Mutations in a minibinder against a Serratia phage-associated protein

A methionine in a loop marks one end of the site on the target, the ECs1072 family phage-associated protein from Serratia (the sequence may be one domain of it). From there, the site runs along a helix bearing leucines and lysines to residues near the C-terminus.

Target: MIESINQLYQLTKLRIAKVRDIKMSGSIDVYDLSRLSNRALHLCLFDLVLERHRENYGRFGVKLSGKVAAHHFLMLKYQWTLHECRTLSLYDLLIALQDEILMFKTSATNEVLMKEITRIHSSIYPDDFENYLDDEWDPTLASSVLYSRG

Starting binder, 78 residues: NNNIWYEAKIFEEFVENLIKKLKKRGKKSKKLLKRAKKLKKKFKELKKKIEKMSPEEAQKEFDSLTDEFAALIKEVNQ

The binder had three helices and met the target with the first and third. All structures and outcomes were computed from models of the interface, and none was measured. Each trial was compared with the current lead, initially the starting binder.

Trial 1. A70V/Q78P gave a better predicted binder and became the current lead. In binder helix 3, Ala70 had only grazed target Leu11, whereas the larger valine packed against it, plausibly improving the hydrophobic fit. At the binder's C-terminus, Pro78 brushed target Lys63, where glutamine had made no steady contact. Binder Lys74 and Asn77 gained hydrogen bonds to target Thr140 and Ser144, although binder Glu7 lost its salt bridge to target Lys13. Neither mutation was tested alone.

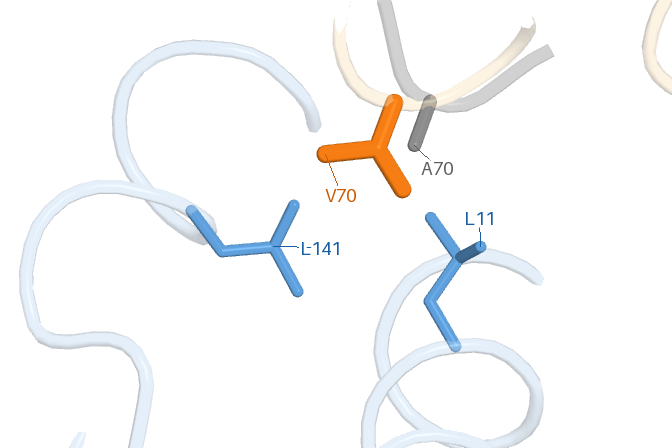
A70V beside target Leu11 and Leu141, with the old side chain in gray, the new one in orange and target residues in blue. These views use one predicted model apiece and draw its polar contacts as dashes; the text counts only contacts that most of the models share.

Trial 2. With I4V/F14M, predicted binding was weaker. Both positions lay in binder helix 1. Val4 kept contact with target Ser25 but fell short of Met24, and Met14 retained target Gln7 and Gln10 but lost the phenylalanine's contact with Asn6. Reduced packing at either position could have been responsible.

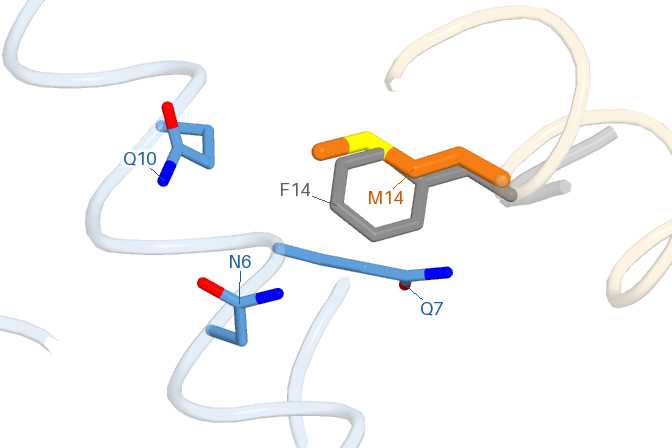
F14M with target Asn6, Gln7 and Gln10.

Trial 3. F14N/F69I was predicted to diminish binding. Binder Asn14 reached only Gln7 of the three target residues that the ring had covered. In binder helix 3, Phe69 had rested on target Gln7 and Leu11, but isoleucine made no steady contact. Both mutations removed broad aromatic surfaces from the target helix, a likely but unseparated cost.

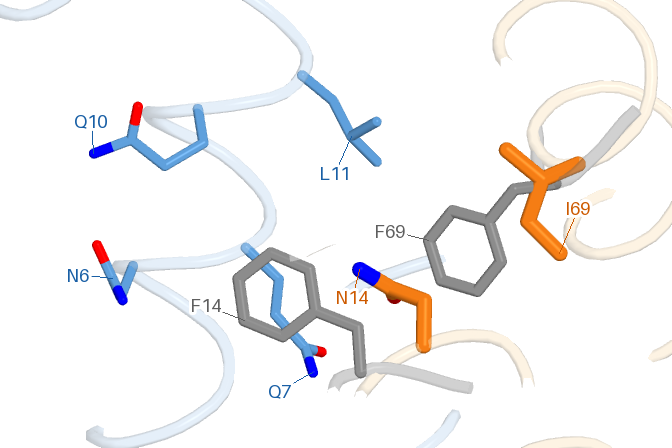
F14N/F69I with target Asn6, Gln7, Gln10 and Leu11.

Trial 4. V70L left predicted binding about the same, and valine was kept. Binder Leu70 touched target Leu11 and Leu141 only lightly, replacing valine's firmer contact with Leu11. Other contacts were lost nearby and gained at the binder's N-terminal end, so the longer side chain offered no net advantage.

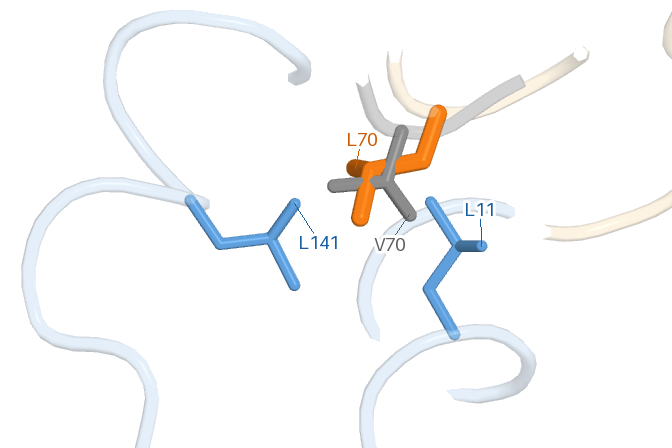
V70L with target Leu11 and Leu141.

Trial 5. F14K/K74M produced a far poorer predicted binder, which could not be placed on the target with confidence. The pair put a charge in place of the binder's Phe14 ring and removed one from Lys74 in helix 3. That lysine had formed a salt bridge with target Asp138, hydrogen-bonded to Thr140 and lain against Leu141. Methionine cannot make that salt bridge, but without a reliable model neither mutation could be singled out.

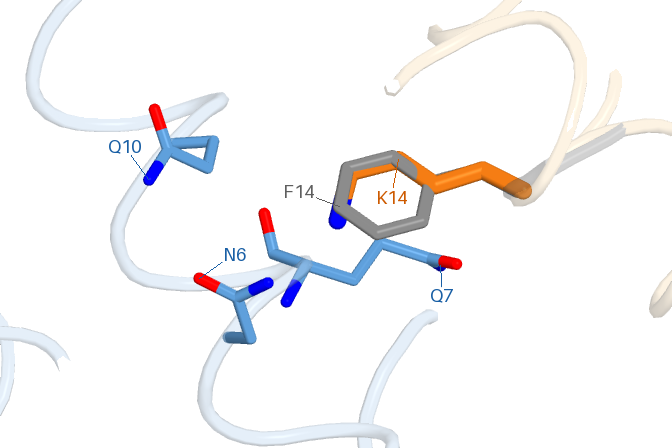
F14K laid onto the earlier design's pose, with target Asn6, Gln7 and Gln10.

Trial 6. Predicted binding was essentially unchanged by F11A/Q59E, which was not retained. In binder helix 1, alanine gave up all of Phe11's packing on target Gln10, Leu11 and Leu14. In helix 3, Glu59 preserved glutamine's hydrogen bonds to the backbone of target Met24 and Ser25, added one to the Ser25 side chain and packed more extensively on that loop. A gain may have offset a loss, or the ring may have mattered less than its contacts suggested.

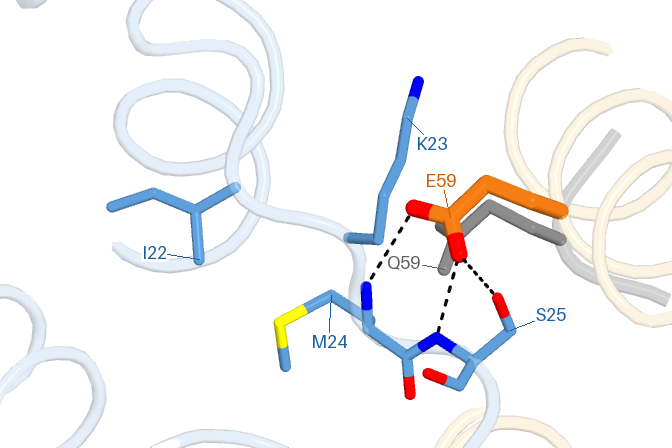
Q59E with target Ile22, Lys23, Met24 and Ser25.

Trial 7. N3Y was predicted to boost binding, and it was carried into the current lead. Near the start of binder helix 1, Asn3 had hydrogen-bonded to the backbone of target Met24. Tyrosine instead packed against target Met24, Ile28 and Leu33 and hydrogen-bonded to Lys13. A ring with a polar tip appeared well suited to this hydrophobic patch bordered by a charge. Binder Asn1 also gained hydrogen bonds to the backbone of target Gly26, and the salt bridge from binder Glu7 to target Lys13 returned.

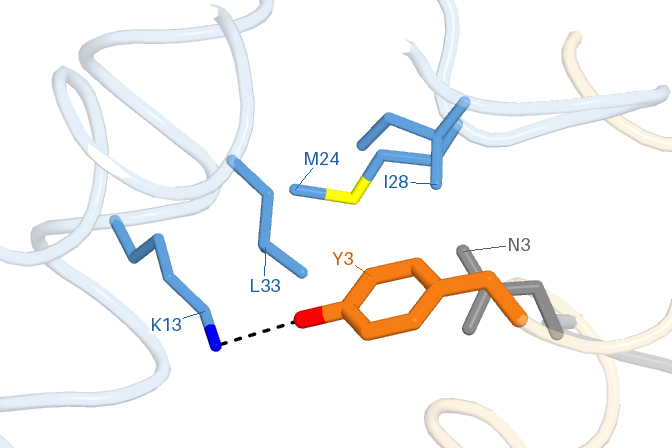
N3Y with target Lys13, Met24, Ile28 and Leu33.

Trial 8. K21E made no appreciable difference to predicted binding and was set aside. Lys21, in binder helix 1, had lain against target Tyr147. Glutamate lost that contact and merely skimmed target Arg149, forming no salt bridge despite its complementary charge.

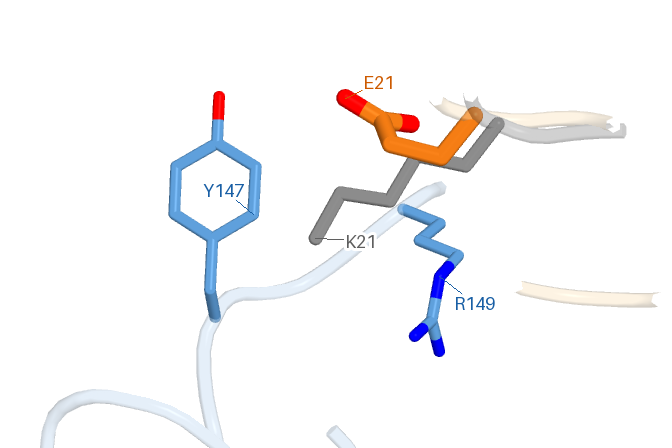
K21E with target Tyr147 and Arg149.

Trial 9. Predicted binding was weaker for D67N/N77K. In binder helix 3, the neutral Asn67 reduced a salt bridge with target Lys18 to a hydrogen bond. In the binder's terminal loop, Asn77 had hydrogen-bonded with target Ser144 and packed against it and Tyr147, whereas lysine found no steady partner. Binder Ile73 and Lys74 also lost packing contacts. Either mutation could account for the decline.

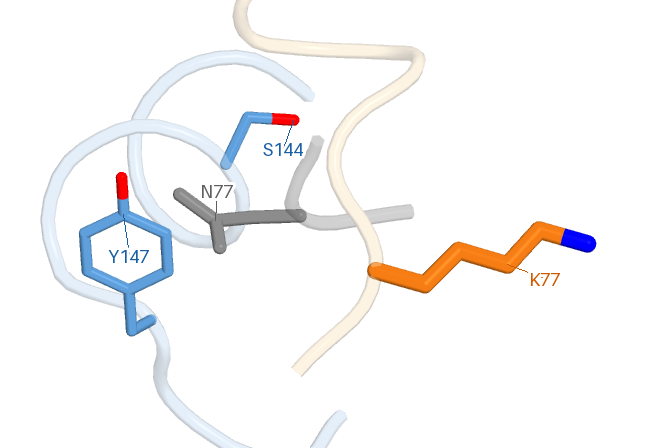
N77K with target Ser144 and Tyr147.

Trial 10. Y3K was a much poorer predicted binder. Binder Lys3 lost the tyrosine's hydrophobic contacts and hydrogen bond, and set a positive charge close to target Lys13. The links from binder Asn1 to target Gly26 and from binder Glu7 to target Lys13 also disappeared. Repulsion probably compounded the loss of packing.

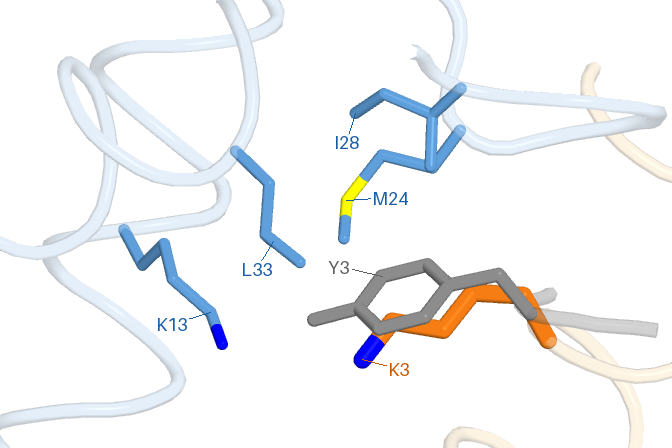
Y3K with target Lys13, Met24, Ile28 and Leu33.

Trial 11. N1Y/Y3V was predicted to diminish binding sharply. At the binder's N-terminus, Tyr1 only skirted target Ser25, Gly26 and Ser27, without the asparagine's hydrogen bonds to Gly26. Binder Val3 reached target Met24 but not Ile28, Leu33 or Lys13. Valine seemed too short for the patch, although the mutation at position 1 may have shared the cost.

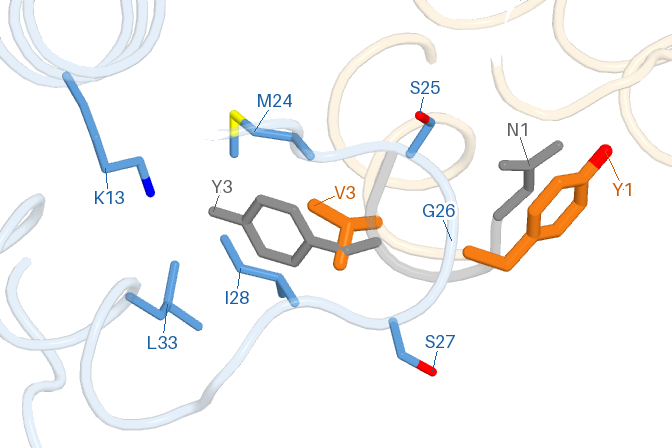
N1Y/Y3V with target Lys13, Met24, Ser25, Gly26, Ser27, Ile28 and Leu33.

Trial 12. I4L was neutral for predicted binding, so isoleucine stayed. In the current lead, binder Ile4 packed only on target Ser25. Leucine also reached Met24, but the added contact brought no evident benefit.

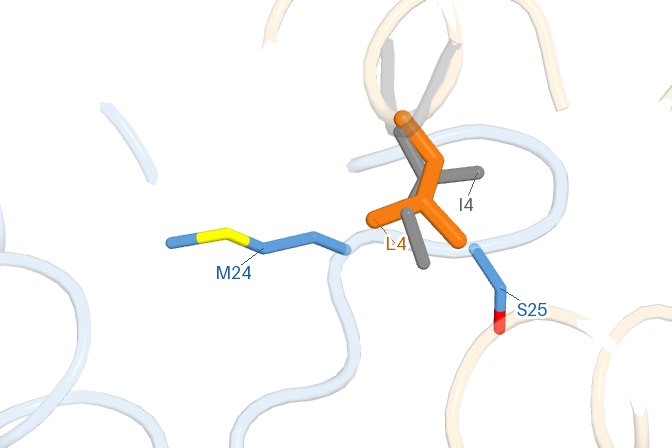
I4L with target Met24 and Ser25.

Trial 13. L18E gave weaker predicted binding. Leu18, in binder helix 1, had no steady target contact, and glutamate just touched target Gln7, while binder Ile73 lost its contact with target Ser144. These small shifts did not clearly explain the result. The charge may have disturbed packing between the binder's own helices.

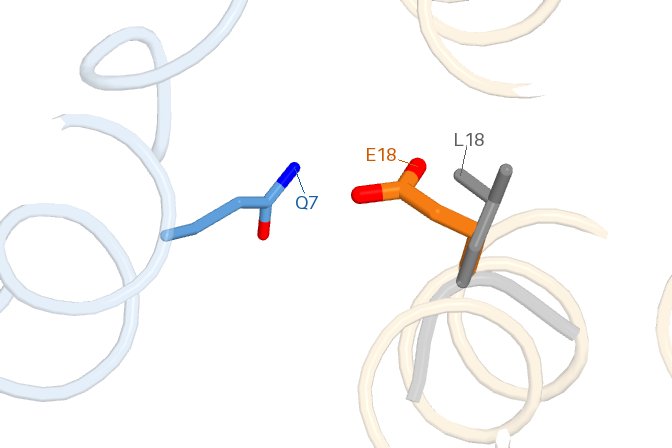
L18E with target Gln7.

Trial 14. With R25I, predicted binding held level, and the mutation was not adopted. This position in binder helix 1 had been close to the like-charged target Arg149 in the starting design. In the current lead, however, neither arginine nor isoleucine engaged the target steadily, consistent with the lack of effect.

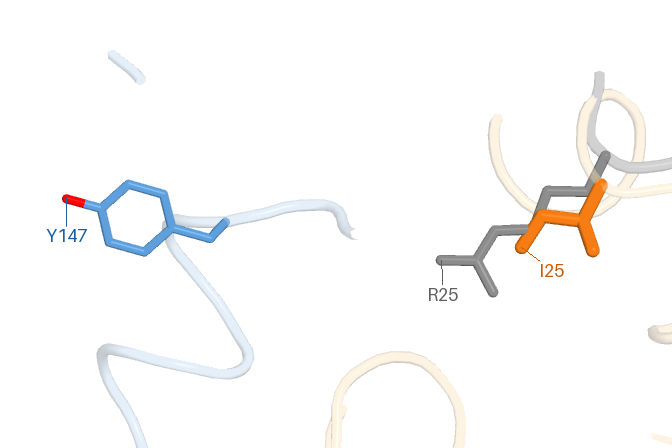
R25I with target Tyr147.

Trial 15. K24R/I50V was neither a better nor a poorer predicted binder, and the current lead stood. Both mutations were conservative and involved residues with no steady target contact. Arg24, in binder helix 1, barely reached target Gly150, and Val50, in helix 2, stayed clear of the target.

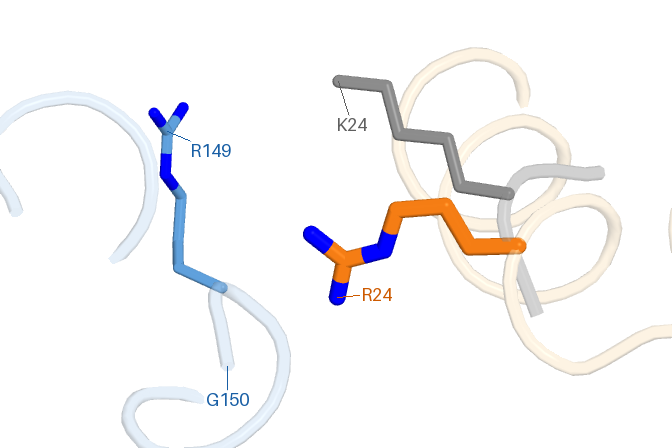
K24R with target Arg149 and Gly150.

Trial 16. For E7R/P78E, predicted binding was far weaker. In binder helix 1, Arg7 hydrogen-bonded to target Gln10 and packed on Leu14 and Met24, but replaced the salt bridge to Lys13 with a like-charge pairing. Binder Tyr3 and Asn1 lost their hydrogen bonds to target Lys13 and Gly26. At the other end, binder Glu78 lacked the backbone hydrogen bond that proline made to target Arg149 in the current lead. Repulsion at Lys13 was a plausible cause, as with Y3K, but was not isolated.

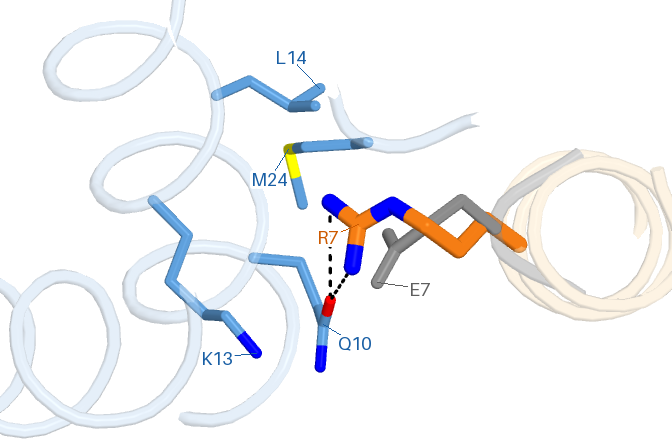
E7R with target Gln10, Lys13, Leu14 and Met24.

Trial 17. Y3F was a poorer predicted binder. Binder Phe3 still packed on target Met24 and Leu33, but lost both the hydrogen bond to Lys13 and the contact with Ile28. Because the two side chains differ only by a hydroxyl, that group probably served both to bind the lysine and to seat the ring.

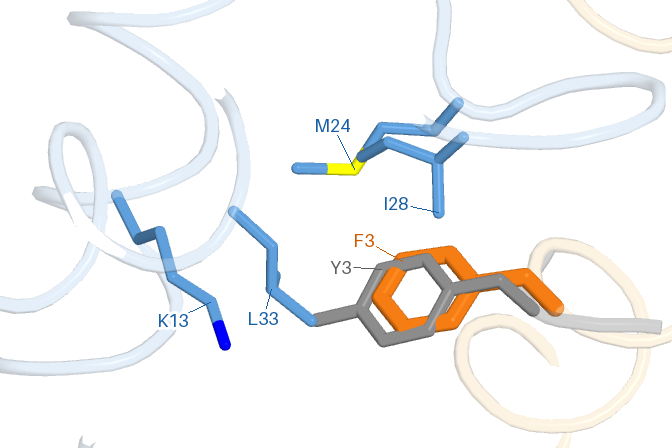
Y3F with target Lys13, Met24, Ile28 and Leu33.

The best design overall was that of trial 7, carrying N3Y/A70V/Q78P. It was a far better predicted binder than the starting design, and its interface was modelled with confidence.

Final binder: NNYIWYEAKIFEEFVENLIKKLKKRGKKSKKLLKRAKKLKKKFKELKKKIEKMSPEEAQKEFDSLTDEFVALIKEVNP

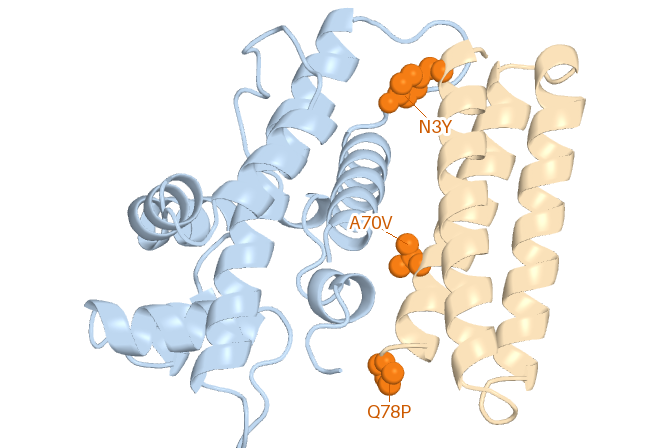
The final complex, with the target in pale blue, the binder in pale orange and side chains that differ from the start as orange spheres.

The predictions most clearly favored tyrosine at binder position 3, with its ring on target Met24, Ile28 and Leu33 and its hydroxyl at Lys13. They favored an acidic neighbor at binder position 7 and disfavored positive charge near that lysine. Along the target helix, they supported aromatic residues at binder positions 14 and 69, and valine or leucine at 70 beside target Leu11, although the aromatics were only replaced in paired mutations. With the same caveat, they favored binder Asp67 opposite target Lys18, binder Lys74 opposite target Asp138, binder Asn77 at target Ser144, and Asn1 and Pro78 at the binder's ends. Leucine was preferred to glutamate at binder position 18 despite making no steady target contact, while the mutations at peripheral binder positions 21, 24, 25 and 50 offered no predicted gain.